Scientist: The target is a winged helix-turn-helix transcriptional regulator from an unclassified Stappia, possibly just one domain, and the binder is a nanobody, numbered sequentially along its chain.

Target: MEILKGAWTPNVIWCLAAGPRRFSELRLDIPAVSAKVLTARLRDLERKGVVARTVRPTSPPSVEYCLTDLGAELLPAIRAIVDVSHKLKTRNTPADLSGDTEVEVGE

Starting binder: QVQLVESGGALVQPGGSLRLSCAASGFTVSDYNMRWYRQAPGKEREWVAGMTGRLGFISYEDSVKGRFTISRDDARNTVYLQMNSLKPEDTAVYYCNVFESPSYWGQGTQVTVSS

Structure prediction before any mutation:
Amino acid sequence: MEILKGAWTPNVIWCLAAGPRRFSELRLDIPAVSAKVLTARLRDLERKGVVARTVRPTSPPSVEYCLTDLGAELLPAIRAIVDVSHKLKTRNTPADLSGDTEVEVGE
Amino acid sequence: QVQLVESGGALVQPGGSLRLSCAASGFTVSDYNMRWYRQAPGKEREWVAGMTGRLGFISYEDSVKGRFTISRDDARNTVYLQMNSLKPEDTAVYYCNVFESPSYWGQGTQVTVSS
């Protein structure tokens, strides 16, 4: 799955589903991501036409990232990943499931 | 069949509050990315607030931060926009949106803030 390749790519796409985000806001949404990695992911997603970068005429000027129409087409796939992640988290509750601490990570 | 129905728009005085509702059918709101937009007369439709399904990221346009709150009621399959400290600049038709490809829109609800 080449378009979703790279650490944190699904997380970036999902954050932008709520609306436009500045770089600093994405850092807060994904606190484990380094600035270097986030920069690389946004650059790659922009190049692939998944994300658009817009400079707003504020004072000082601000840069926002948003999903393109093509980027929005990825949301069903990202949602499927999110849904499975939630089910695996619920199954790891000690009272409900036994032996489900190891989970196959799909790609 | 996806359907979104907005309600709660009204005429209010500056400084007042309103809660808009977006009742959804044909899908589960907690699974999808829900947004509010607004369109003032003679202006382009603009994004106001959004929330993702599942993981719960929420964001707001700068001009409404601290005054507006997006939320949802999963039992009623409904998304809300609580609007406090309303200003004349908030006068617009407010639209609920499922952000997908293709997107789905409600027909809108009119909010008028008049001094």

Where is the site?

Colleague: It covers the target's helical Trp14 to Ala18, the following loop through Arg22, and a helical stretch from Ala72 to Lys89. All structures and binding effects here are computed estimates, untested by experiment.

Scientist: What is your verdict on S59A: a help, a hindrance, or neither?

Colleague: A predicted help, making it the running best. In CDR2, Ser59 hydrogen-bonds to the target's Arg21, while alanine simply rests against it. That bond seems dispensable, though the contacts don't explain the gain.

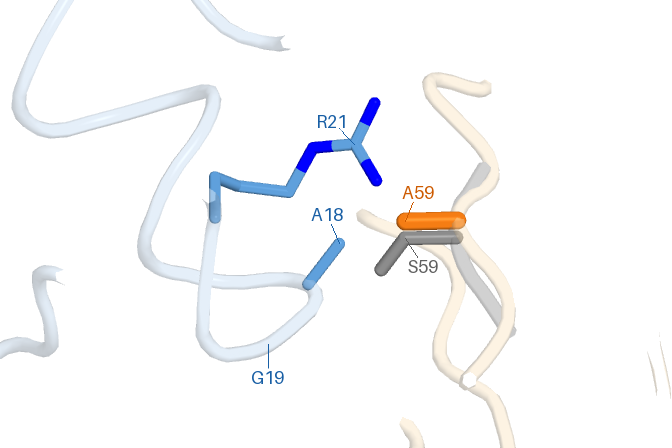
S59A beside the target's Ala18, Gly19 and Arg21, with the old side chain gray, the new orange and target residues blue. Each close-up shows one of several predicted models, with close polar atoms joined by dashes; the text goes by what most predictions agree on, which may be fewer bonds.

Scientist: Were the binder to carry N33Y, R35F and G50F, how would it fare?

Colleague: Likely far worse than the running best. In CDR1, Asn33 touches the target's Ala17 and Arg35 hydrogen-bonds to the backbone of Leu16, Ala17 and Ala18, while CDR2's Gly50 grazes Ala18. The variant has no reliable pose, perhaps because the rings crowd this patch and cannot replace arginine's bonds.

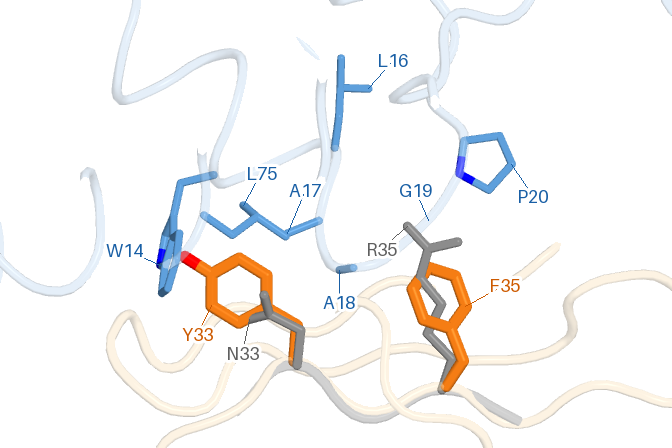
N33Y and R35F laid onto the earlier pose, near the target's Trp14 and Leu16 to Pro20.

Scientist: How does binding shift, if at all, with G50E alone?

Colleague: It is predicted to drop sharply, again without a dependable pose. Glycine probably leaves too little room by the target's Ala18 for a longer, charged side chain.

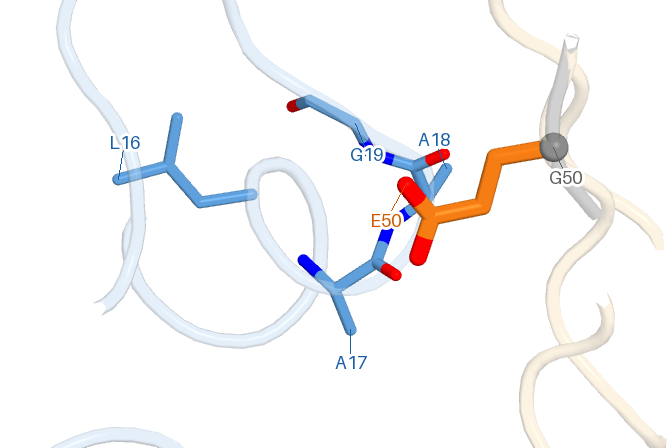
G50E laid onto the earlier pose, near the target's Leu16 to Gly19.

Scientist: Is it true that D31S with L55F binds more poorly than the running best?

Colleague: No, it is predicted to bind more strongly, and both mutations stay. CDR1's position 31 trades a backbone hydrogen bond to the target's Arg79 for glancing contacts. CDR2's position 55 moves from the target's His86 to Val82, while the binder's Asn33 and Phe57 gain contact with Trp14. Better hydrophobic packing is plausible, but neither mutation is isolated.

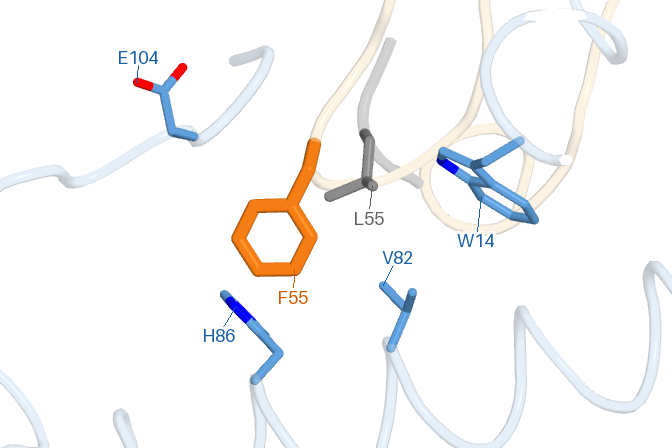
L55F near the target's Trp14, Val82 and His86.

Scientist: Does F55Y with F57P favour binding or disfavour it?

Colleague: Disfavours it, by prediction. Tyr55 hydrogen-bonds to the target's His86 but leaves Val82. Pro57 keeps Cys15 and Asp29 but loses Trp14, and the binder's Arg54 loses its salt bridge to Asp83. Proline may also strain CDR2.

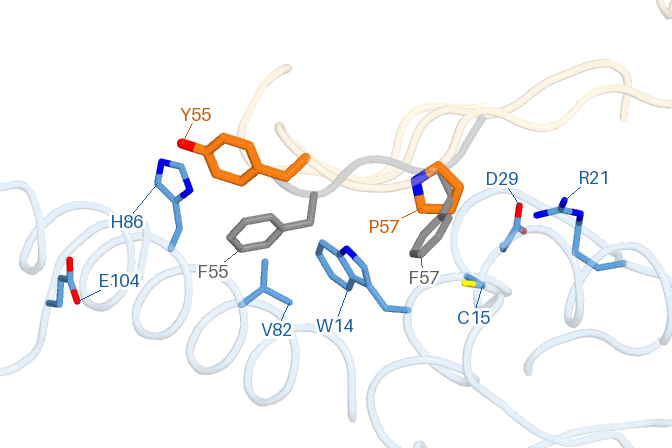
F55Y and F57P near the target's Trp14, Cys15, Asp29, Val82 and His86.

Scientist: Is Y32R a help, a hindrance, or neither?

Colleague: A predicted hindrance. CDR1's Tyr32 lies against the target's Arg79. Arginine puts another positive charge there, so repulsion is a likely cause.

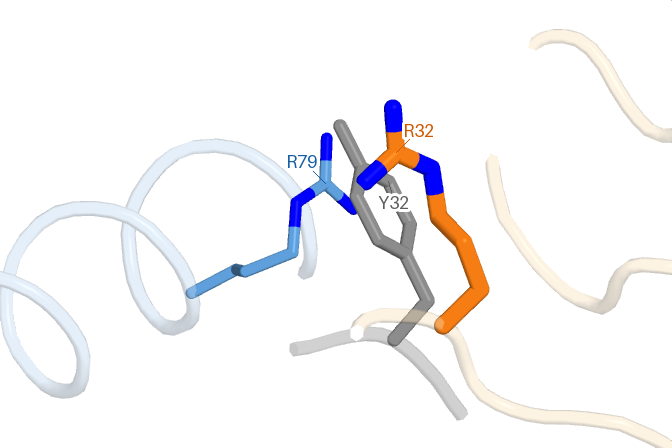
Y32R beside the target's Arg79.

Scientist: How would the binder fare carrying Y32R together with T52L?

Colleague: Likely far worse than the running best. The like charges meet again. In CDR2, leucine keeps Thr52's contacts with the target's Trp14, Ala17 and Ala18 but cannot hydrogen-bond to Trp14, and the binder's Phe57 loses touch with that ring. Since Y32R alone costs less, leucine appears to add harm.

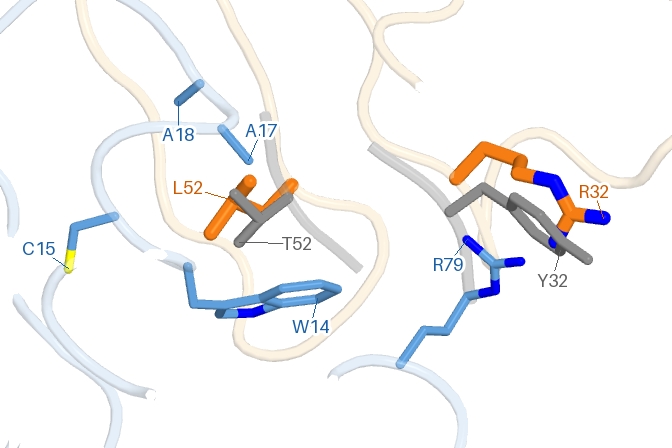
T52L and Y32R near the target's Trp14, Ala17, Ala18 and Arg79.

Scientist: Which way does binding shift, if at all, with S31D, A59S and S101N?

Colleague: Steeply downward, the predictions say. The first two undo retained mutations: Asp31 regains its backbone bond to the target's Arg79, but Ser59 only touches Arg21. In CDR3, Asn101 hydrogen-bonds to Glu73 and gives up serine's contact with Ala72. The added bonds don't explain the drop, and the blame can't be divided.

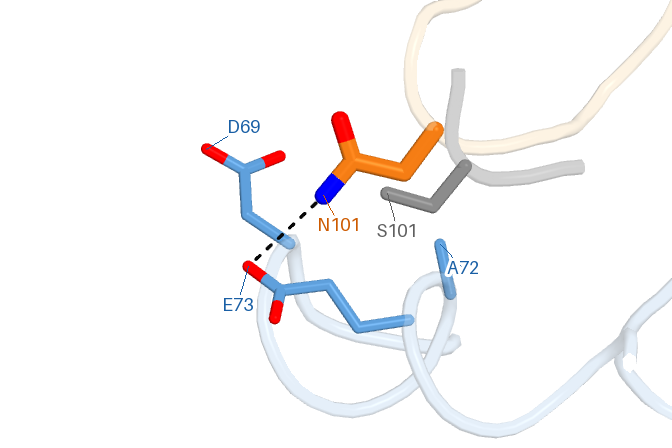
S101N near the target's Asp69, Ala72 and Glu73.

Scientist: Is it true that T52I with I58L binds more poorly?

Colleague: Yes, much more poorly in the prediction. Ile52 swaps contact with the target's Ala17 for Cys15 and loses the Trp14 hydrogen bond, while position 58 loses a faint touch on Arg21. As with Leu52, the binder's Phe57 leaves Trp14, suggesting that extra bulk at 52 disturbs CDR2.

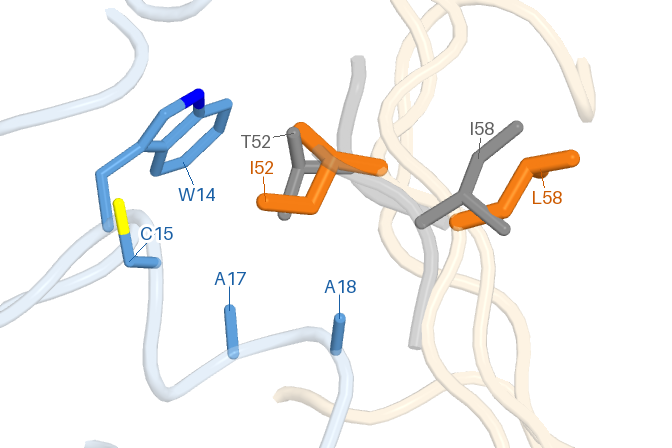
T52I and I58L near the target's Trp14, Cys15, Ala17 and Ala18.

Scientist: Do R54F, F57L and E100D together favour binding or disfavour it?

Colleague: They are predicted to favour it, and all join the running best. Phe54 forfeits arginine's salt bridge to the target's Asp83 but spreads across Trp14, Arg79, Val82, Asp83 and His86. Leu57 keeps Cys15 and Asp29 while leaving Trp14, to which the binder's Gly53 backbone now hydrogen-bonds. CDR3's Asp100 gives up glutamate's salt bridge to Arg79. Broader packing may outweigh the lost charge pairs, though no mutation earns sole credit.

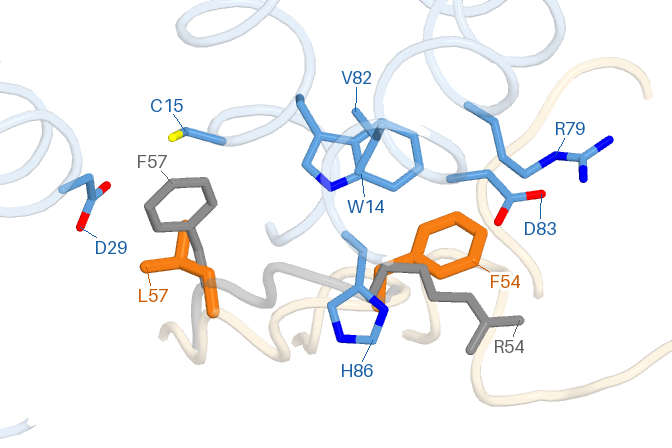
R54F and F57L near the target's Trp14, Cys15, Asp29, Arg79, Val82, Asp83 and His86.

Scientist: What is your verdict on Y32W with R35M?

Colleague: A large predicted hindrance. Tyr32 by now hydrogen-bonds to the target's Arg79, and Arg35 holds the backbone of Leu16 to Ala18. Neither replacement keeps a stable contact, and the pose shifts. Methionine's side chain cannot donate arginine's hydrogen bonds, so an anchor is probably lost.

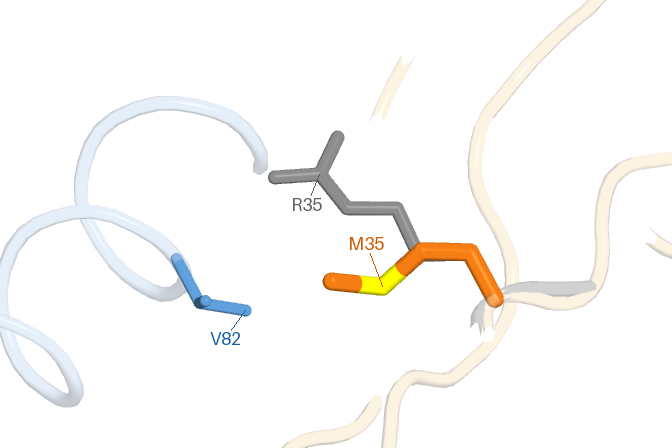
R35M with the old binder laid onto the new pose, showing the target's Val82.

Scientist: Were the binder to carry F55W and S101G, how would it fare?

Colleague: Likely worse than the running best. Phe55 now touches the target's Val82, His86 and Lys89, and of these tryptophan keeps only Val82. Gly101 loses serine's contact with Glu73, and the binder's Phe99 leaves Leu67. New backbone bonds, from Trp55 to Glu104 and Gly101 to Ala72, apparently don't compensate.

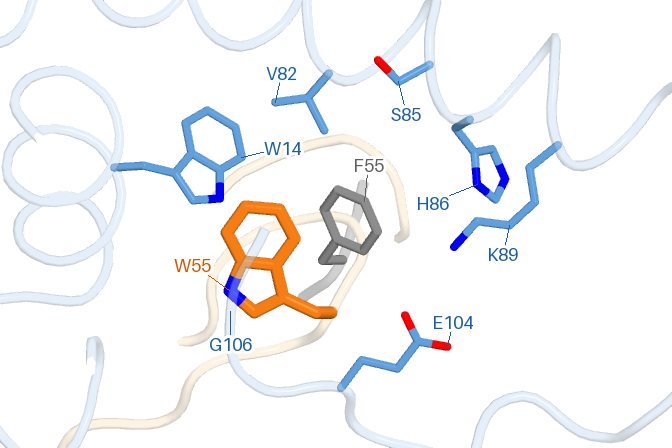
F55W near the target's Val82, His86, Lys89 and Glu104.

Scientist: Does binding shift with S31E?

Colleague: Not appreciably in the prediction, so serine stays. Both side chains only skim the target's Trp14 and Arg79, and glutamate forms no salt bridge.

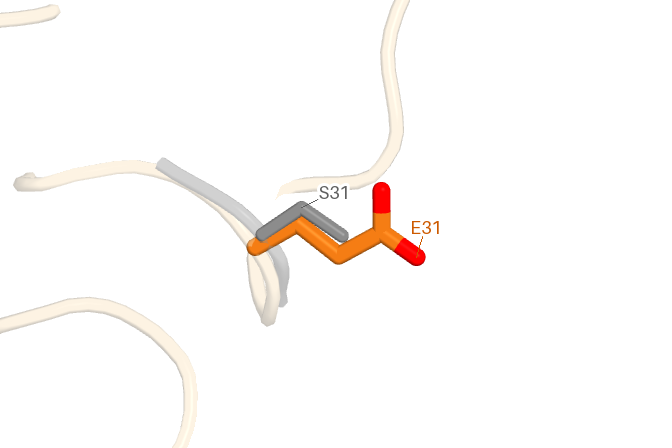
S31E, with no target residue close enough to be drawn.

Scientist: Is it true that Y32R, F54W and L57W together weaken binding?

Colleague: Yes, that is the prediction. Trp54 hydrogen-bonds to the target's Asp83 but loses Trp14 and Arg79. Trp57 reaches Asn11 and Trp14 and bonds to the backbone of Asp29. Arg32 again faces Arg79, which could account for the loss, so the tryptophans are hard to judge.

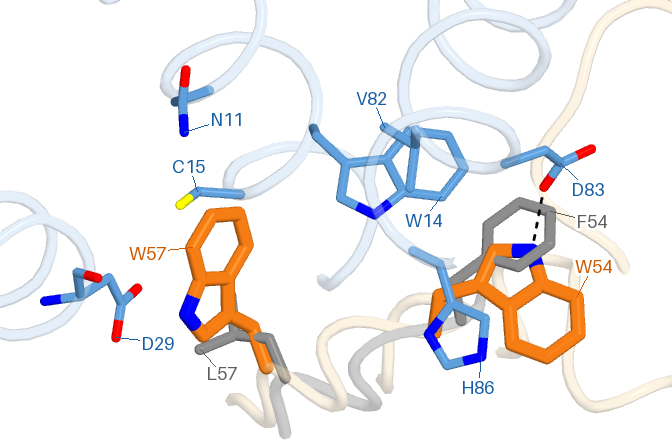
F54W and L57W near the target's Asn11, Trp14, Asp29, Val82, Asp83 and His86.

Scientist: Does F99W favour binding or disfavour it?

Colleague: The model disfavours it. Both rings at this CDR3 position touch the target's Ala17, Leu67, Ala72 and Leu75, but the binder's Glu61 loses its salt bridge to Arg56. Perhaps the bigger ring nudges the binder out of place.

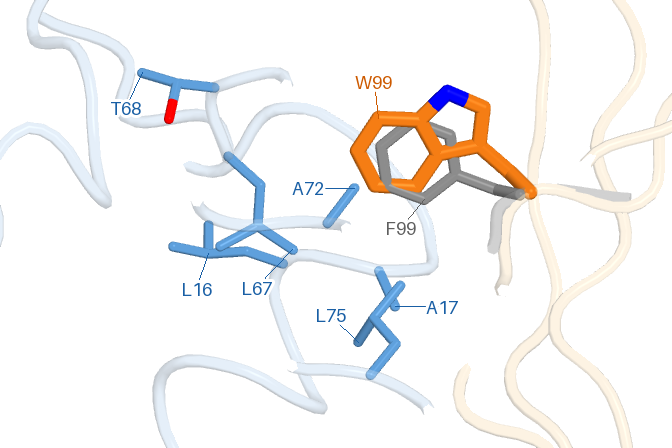
F99W among the target's Ala17, Leu67, Ala72 and Leu75.

Scientist: Is S101R a help, a hindrance, or neither?

Colleague: Neither, really, by prediction, so it isn't kept. Arginine retains the target's Glu73, adds Ala72 and forms a salt bridge with Asp69. The cost of ordering and desolvating a long side chain may cancel that gain.

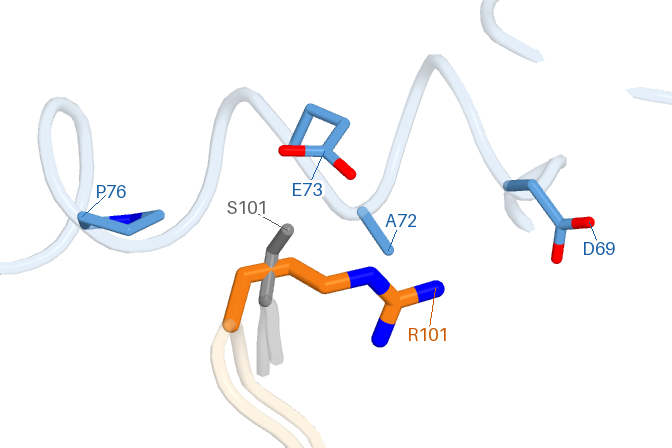
S101R near the target's Asp69, Ala72 and Glu73.

Scientist: How would the binder fare with L57M?

Colleague: Likely on par with the running best, so leucine remains. These similarly sized hydrophobic side chains both lie against the target's Cys15 and Asp29.

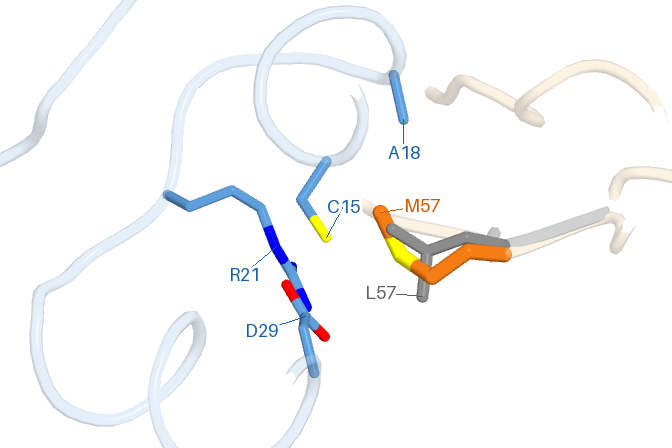
L57M near the target's Cys15 and Asp29.

Scientist: Which design comes out best overall?

Colleague: The one carrying D31S, R54F, L55F, F57L, S59A and E100D. It is predicted to bind far better than the start, with a confidently modelled interface.

Final binder: QVQLVESGGALVQPGGSLRLSCAASGFTVSSYNMRWYRQAPGKEREWVAGMTGFFGLIAYEDSVKGRFTISRDDARNTVYLQMNSLKPEDTAVYYCNVFDSPSYWGQGTQVTVSS

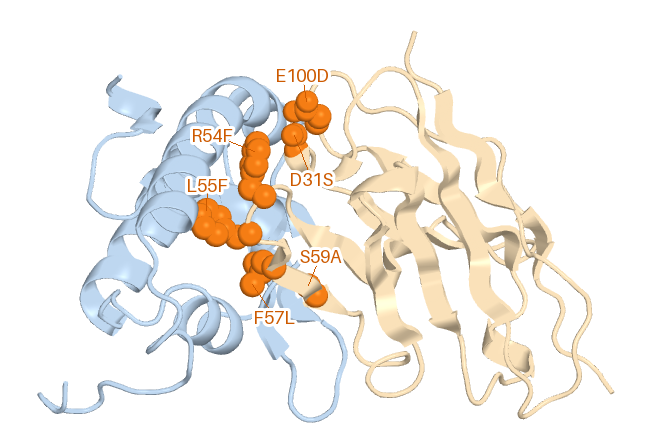
The final complex, with the target pale blue, the binder pale orange and side chains that differ from the start as orange spheres.

Scientist: So what does this target want from a binder?

Colleague: The predictions favour Arg35 bonding to the target's backbone at Leu16 to Ala18, supported by framework Trp47, with small residues nearby: Gly50, Thr52 and Ala59. They favour phenylalanines at 54 and 55 over the target's Val82 and His86, Phe99 against Leu67 and Leu75, Tyr32 on Arg79, and leucine or methionine at 57. Positions 31 and 101 tolerate some change.

They argue against positive charge at 32, bulk at 50 or 52, tryptophan at 99, and, from combined mutations only, replacing Arg35. An added hydrogen bond or salt bridge is no guarantee of better predicted binding here.